A nanobody against a DUF6993 domain-containing protein from Micrococcaceae

Our target was this DUF6993 domain-containing protein sequence: MATTSAVESTLKTLAAGNPKPDRETLRAALVSAGIPEANVEVSVSRTPTGLEVDAMEAAALAGESCVMGQIRDGGVVVTVLPVLATGKCFVGDSR

Our starting nanobody was: EVQLVESGGGVVQPGGSLRLSCVASRIVFDTSIFAWYRQTPGNQRDWLATIIGRDHADYADSVKGRFTVSRDNAKNTVYLQMNSLRPEDTALYYCRDLNNNYWGQGTLVTVSS

Predicted structure:
């Protein structure tokens, strides 16, 4: 899936430079890779205590699927999940 | 073949300014993500700044507010404007094409009185 490859390569590229890029850098990079801005969501996850950012997370909407990408400790994992009933890729309001 | 060539390094007094240039050849410049790094002898390269697309930039805390990365697509050039330079900024400065993992040869910046 072309979107999956674009998300994976983009996140690997960013993590090679800075292992913890900020959310707007993630968004800018995915848009620069050709993903429409309206289809990009960004979030973070935190350690079990909630005090530190554990991973940088991004998603790209592709049809009925969300291509989910995660940067943790400079490593990148990409998975494909169905789009949520809301039409979005992340639940709730990610601040 | 692909080349990144840094220039603009030199000797400058504390508080001074320099502008580094990185000229890219034979790569798809407009869509590449570029970064600047610096290195002192015996240490690993430190990430300083990344530029994405036309003007989105991200900076290391140590240089935020003093350094500005920019690009000129017509000239296939990435710039690093360095202001308020300190002796601690003395290093060999590299640009890198993050998409293709190409590095330049570096340009030396020395900040001393």
């Amino acid at each position: 899936m072309a979107t999956t490859s674009a998300v994976e390569s983009t996140l690997k590229t960013l993590a090679a430079g800075n292992p913890k890029p900020d959310r707007e850098t993630l968004r800018a990079a995915l848009v620069s890779a050709g993903i429409p801005e309206a289809n990009v969501e960004v979030s973070v996850s935190r350690t079990p205590t909630g005090l530190e950012v554990d991973a940088m997370e991004a998603a790209a909407l592709a049809g009925e699927s969300c291509v989910m990408g995660q940067i943790r400790d400079g490593g990148v994992v990409v998975t494909v999940l169905p789009v949520l009933a809301t039409g979005k890729c992340f639940v709730g309001d990610s601040r | 073949e692909v080349q990144l060539v840094e220039s603009g390094g030199g000797v400058v007094q504390p508080g001074g300014s320099l502008r580094l240039s990185c000229v890219a050849s034979r790569i798809v410049f407009d869509t590449s993500i570029f970064a600047w790094y610096r290195q002192t002898p015996g240490n690993q390269r430190d990430w300083l700044a990344t530029i994405i697309g036309r003007d989105h930039a991200d900076y290391a805390d140590s240089v935020k507010g003093r350094f500005t990365v920019s690009r000129d697509n017509a000239k296939n050039t990435v710039y690093l404007q360095m202001n308020s330079l300190r002796p601690e900024d003395t290093a060999l400065y590299y640009c890198r094409d993050l998409n293709n993992n190409y590095w330049g040869q570096g340009t030396l910046v020395t900040v001393s009185s």

The site spanned two target helices, one bearing T13, A16 and G17, the other E24, T25, A28 and A29, with a loop through N18 and D22 between them. The nanobody met it with all three CDRs and with framework residues Y37 and W47. Numbering runs sequentially along each chain, not by an antibody scheme. Every structure and binding effect here was predicted by computer, and none was measured in a laboratory.

1. We begin in the nanobody's CDR2 with I52T. The isoleucine rested against target T25, A28 and A29. This variant ranked lower than the starting design, and its placement on the target was uncertain. Threonine keeps the branching but is shorter and more polar, probably a poorer cover for a surface of methyl groups.

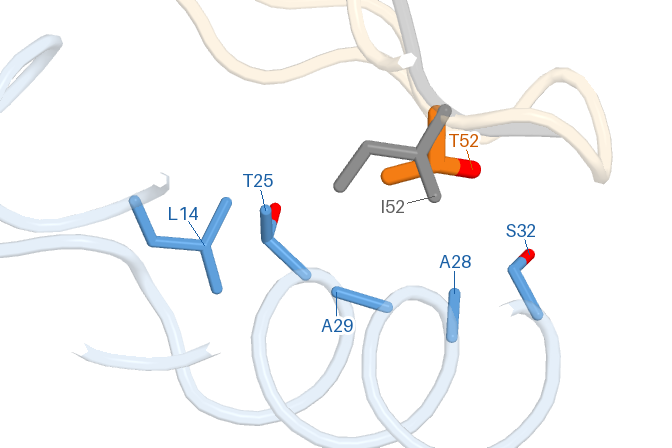
I52T, with the old side chain in gray, the new one in orange, and target residues including T25, A28 and A29 in blue. The close-ups each come from a single predicted structure, whose polar contacts are dashed; the text goes by what most predictions agree on, which may be fewer bonds.

2. Next door, G53S replaced a glycine that only grazed target S32. Predicted affinity rose, and this became the running best. The serine made no lasting contact with the target, and binder D58 lost its packing against target T25, so the contacts do not explain the gain.

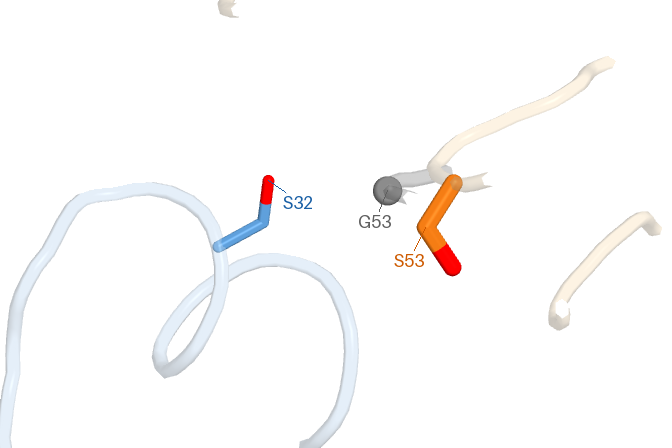
G53S beside target S32.

3. In CDR1, I33N changed an isoleucine that leaned on target T13. The predicted effect was strongly negative. No reliable binding geometry emerged, plausibly because a polar amide cannot replace the hydrocarbon contact with that threonine.

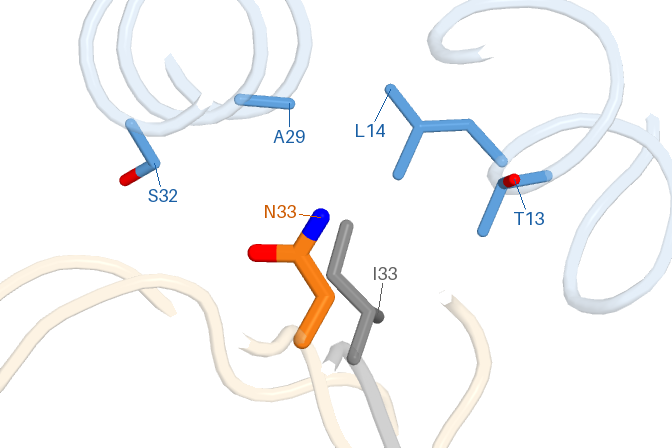
I33N with target T13, L14, A29 and S32.

4. I52S returned to the isoleucine lying over target T25, A28 and A29. It ranked far below the running best and could not be placed with confidence. Together with threonine, serine suggests that this helix face needs a sizeable nonpolar partner.

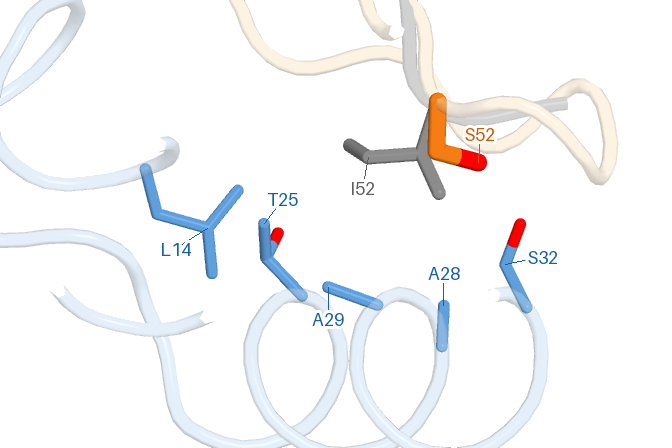
I52S laid onto the earlier design's pose, with target T25, A28 and A29.

5. In CDR3, N99H altered an asparagine that just brushed target T13. The substitution was predicted to be very harmful, and the complex was left ill defined. The ring may be too bulky here, though so faint an original contact explains little.

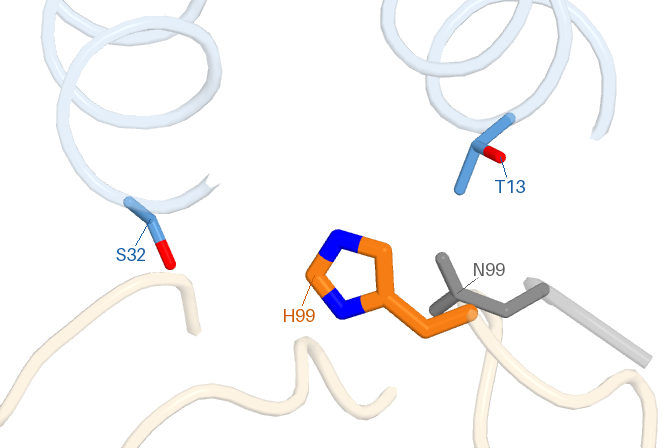
N99H near target T13 and S32.

6. I33P put proline in place of the CDR1 isoleucine against target T13. Predicted affinity fell sharply, with no dependable pose. Proline is nonpolar, but it reaches less far and constrains the backbone, and either could have undone the contact.

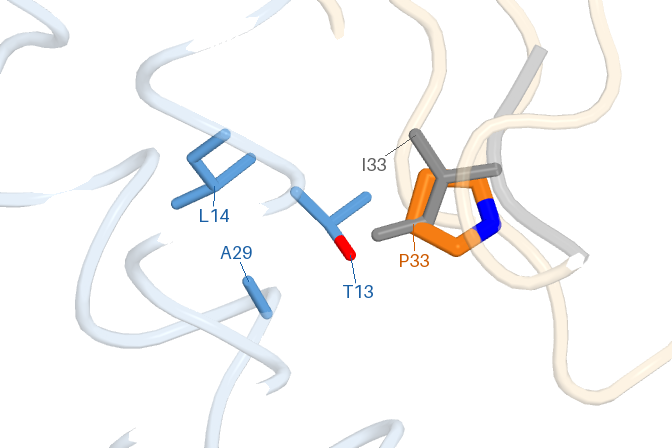
I33P with target T13, L14 and A29.

7. D58E lengthened a CDR2 aspartate that hydrogen-bonded to target N18 and sat near the like charge of target D22. The variant ranked higher and became the running best, carrying G53S along. The glutamate kept the N18 bond, packed against P21 and T25, and hydrogen-bonded to the backbone of D22. The extra methylene apparently gave enough reach into the loop to outweigh the remaining charge repulsion.

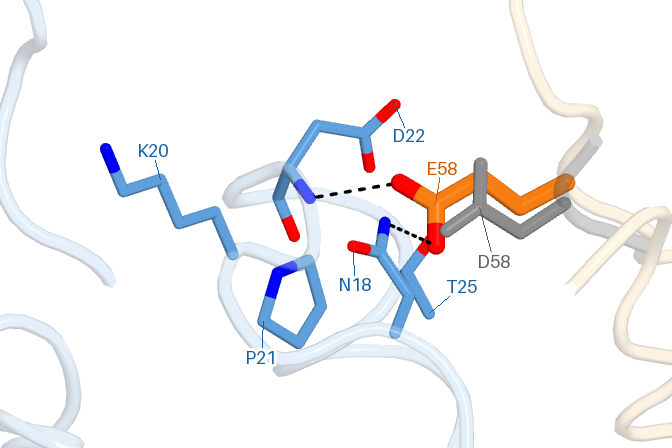
D58E with target N18, K20, P21, D22 and T25.

8. L98F changed a CDR3 leucine that now lay against target A16 and G17. The predicted effect was heavily negative, and the nanobody found no convincing placement. Alanine and glycine leave the helix backbone close to the surface, and a broad, rigid ring may not fit where leucine did.

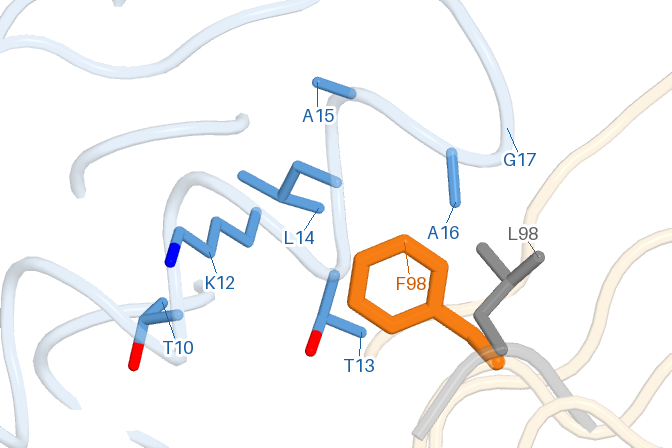
L98F laid onto the earlier design's pose, with target T13, A16, G17 and their neighbours.

9. L98H exchanged the same leucine, over target A16 and G17, for histidine. This variant ranked much lower, again without a trustworthy pose. A smaller, more polar ring was evidently no substitute for the aliphatic side chain.

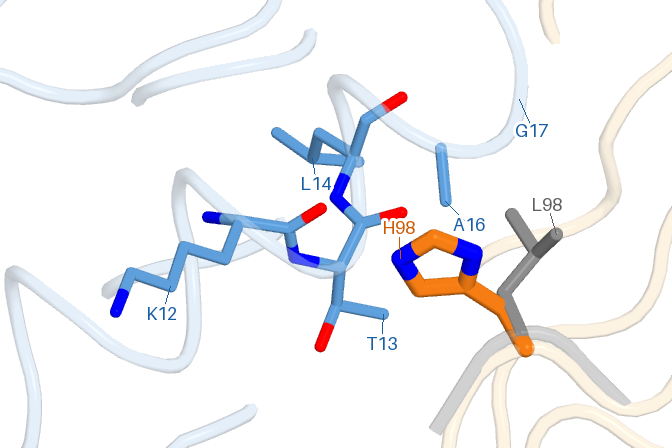
L98H laid onto the earlier design's pose, with target T13, A16 and G17.

10. N99S shortened the asparagine at the fringe of target T13. Predicted affinity fell. Serine skimmed T13 much as asparagine had, so the contacts offer no explanation, and bulk alone cannot account for both results at this position.

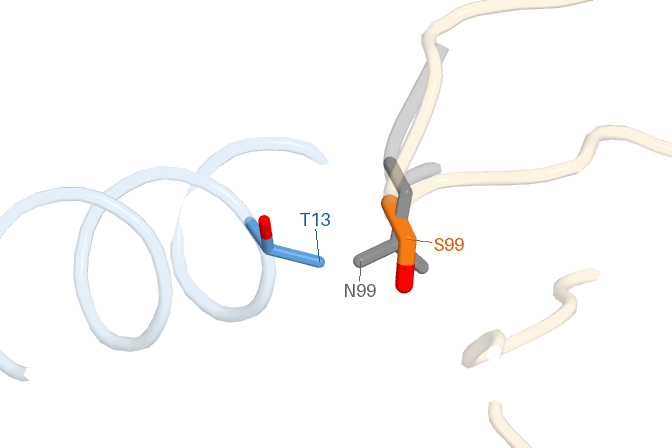
N99S beside target T13.

11. R96S replaced a CDR3 arginine that hydrogen-bonded to the backbone of target A16. The substitution was predicted to be harmful. Serine had no consistent target contact, and binder L98 lost its contact with A16, although binder E58 gained a hydrogen bond to target T25. Backbone carbonyls at the end of a helix welcome donors, and serine was presumably too short to reach.

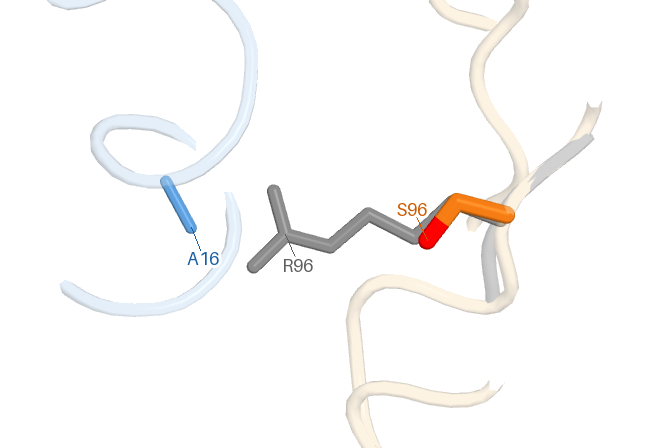
R96S with target A16.

12. R96K swapped that arginine, with its bond to target A16, for another long, positive residue. The variant ranked lower than the running best. Lysine came only marginally into contact with A16, which suggests that arginine's reach and hydrogen-bonding geometry mattered beyond its charge.

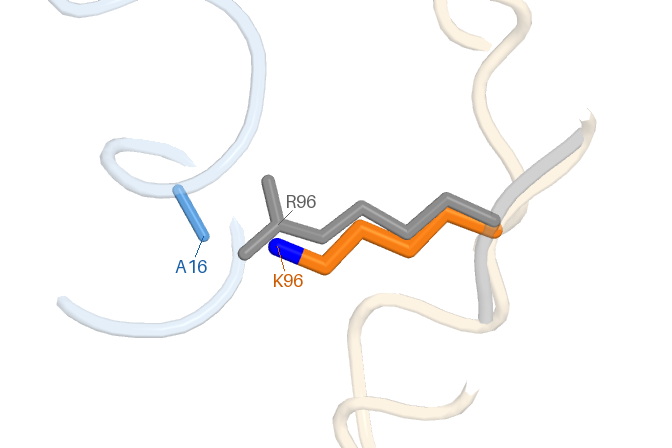
R96K with target A16.

13. L98N put an amide where leucine covered target A16 and G17. Predicted affinity dropped steeply, and the binding geometry was unresolved. Asparagine roughly resembles leucine in shape, so the loss points to a need for nonpolar character as well as fit.

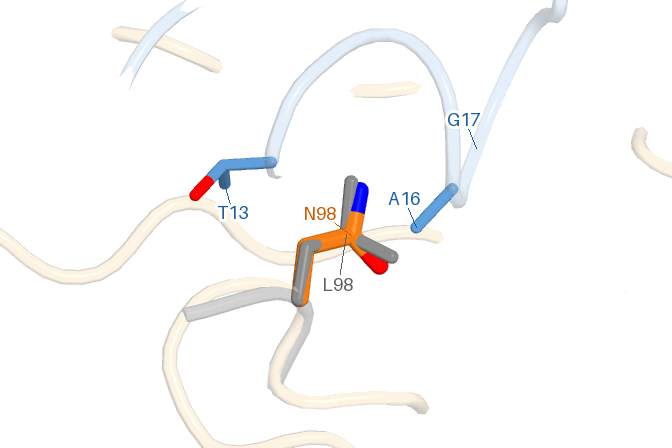
L98N laid onto the earlier design's pose, with target T13, A16 and G17.

14. Back in CDR2, T50P changed a threonine in glancing contact with target N18. It ranked far lower and gave no credible pose. That light contact hardly explains the loss; more likely, proline disturbed the strand leading to binder I52.

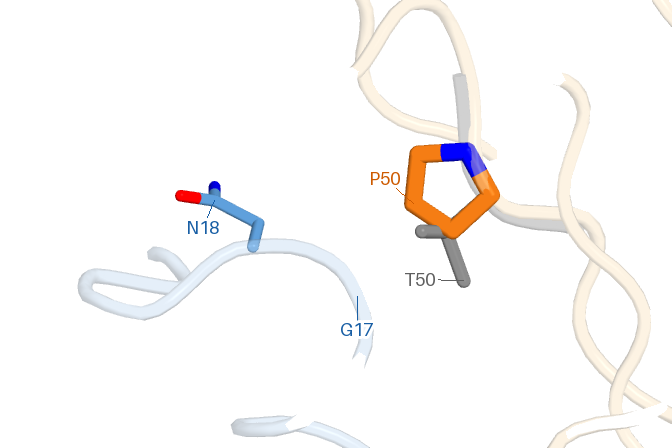
T50P laid onto the earlier design's pose, with target G17 and N18.

15. R96L made the arginine bonded to the backbone of target A16 into a leucine. The predicted effect was severely negative, with no well-defined complex. Leucine's side chain cannot donate a hydrogen bond, and it may have crowded a carbonyl that needed a polar partner.

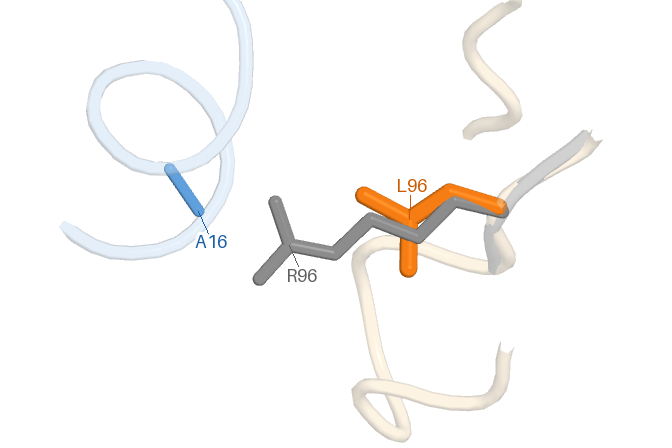
R96L laid onto the earlier design's pose, with target A16.

16. H56N replaced a CDR2 histidine that lay along target E24, T25 and A28 and hydrogen-bonded to T25. Predicted affinity declined. Asparagine retained only the A28 contact. Elsewhere, binder Y37 gained a hydrogen bond to the target G17 backbone, but binder E58 and L98 lost their contacts with P21 and A16, respectively. The ring seems to have supplied both surface coverage and a well-placed polar atom.

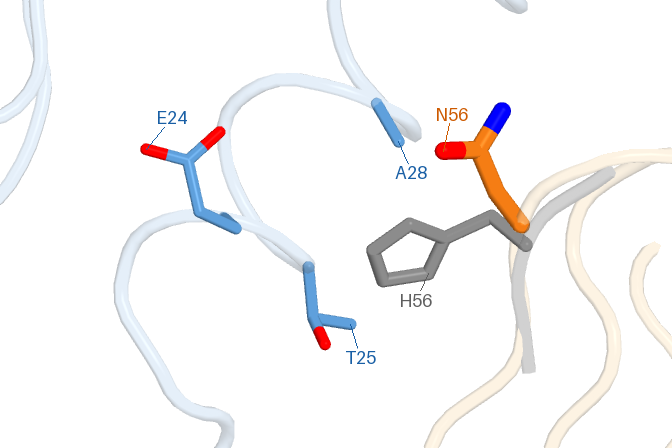
H56N with target E24, T25 and A28.

17. E58M removed the charge from the glutamate that packed against target P21 and T25 and hydrogen-bonded to N18 and the backbone of nearby, like-charged D22. It was predicted to be very harmful, and no pose was well supported. Methionine has similar length and avoids the repulsion, so the carboxylate's hydrogen bonds were probably worth more than its charge cost.

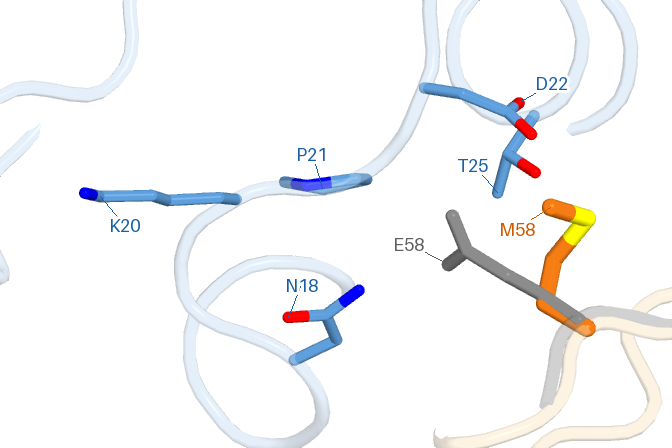
E58M laid onto the earlier design's pose, with target N18, K20, P21, D22 and T25.

18. L98T placed threonine at the leucine resting on target A16 and G17. The variant ranked much lower, its position on the target in doubt. Threonine is shorter and partly polar; with the other replacements, it suggests that both leucine's shape and its hydrophobicity counted.

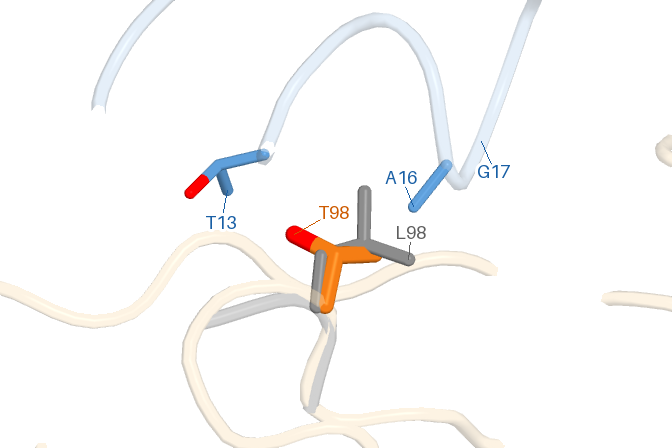
L98T laid onto the earlier design's pose, with target T13, A16 and G17.

19. I33F introduced an aromatic ring at the CDR1 isoleucine touching target T13. The predicted effect was positive, and this became the running best. Phenylalanine contacted T10, T13, L14, A29 and S32, likely helping by filling the groove between the helices. Binder Y37 gained a hydrogen bond to the target G17 backbone, while binder L98 lost contact with A16. Binder E58 gave up its bond to target N18, but gained one to T25 and packed against D22.

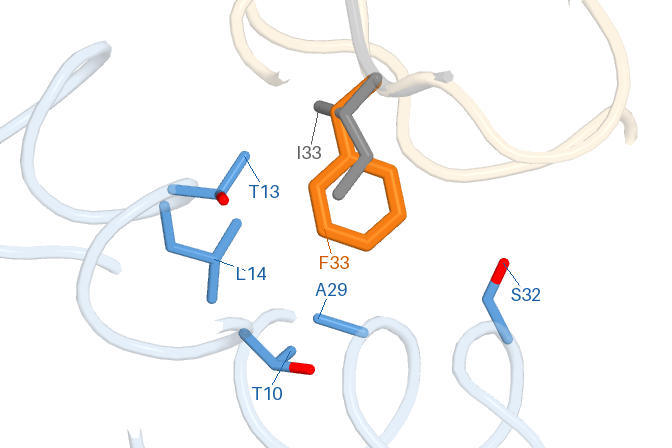
I33F with target T10, T13, L14, A29 and S32.

The overall best design combined G53S, D58E and I33F: EVQLVESGGGVVQPGGSLRLSCVASRIVFDTSFFAWYRQTPGNQRDWLATIISRDHAEYADSVKGRFTVSRDNAKNTVYLQMNSLRPEDTALYYCRDLNNNYWGQGTLVTVSS

It ranked far higher than the start, and its interface was predicted with moderate confidence.

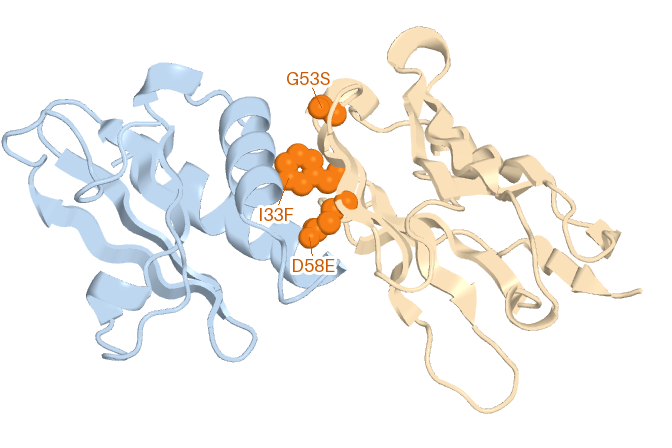
The whole final complex, with the target in pale blue, the binder in pale orange, and side chains that differ from the start as orange spheres.

So what did this target want from a binder? The predictions favored nonpolar side chains fitted to each patch of its helices: a large aromatic at binder position 33 between the helices, isoleucine at 52 over target T25, A28 and A29, and leucine at 98 against target G17. Smaller or more polar replacements ranked lower at all three, and the phenylalanine that suited 33 did not suit 98.

Around these, the predictions favored polar groups with enough reach: arginine at 96 for the target A16 backbone, histidine at 56 for target T25, and glutamate at 58 for T25 and the D22 backbone, despite the like charge. Serine at 53 and asparagine at 99 were preferred for less clear reasons. Framework Y37 and W47 met the target around G17 and N18 but were never varied. The predictions argued against proline at 33 or 50, and against trading the hydrogen-bonding groups at 58 and 96 for nonpolar ones.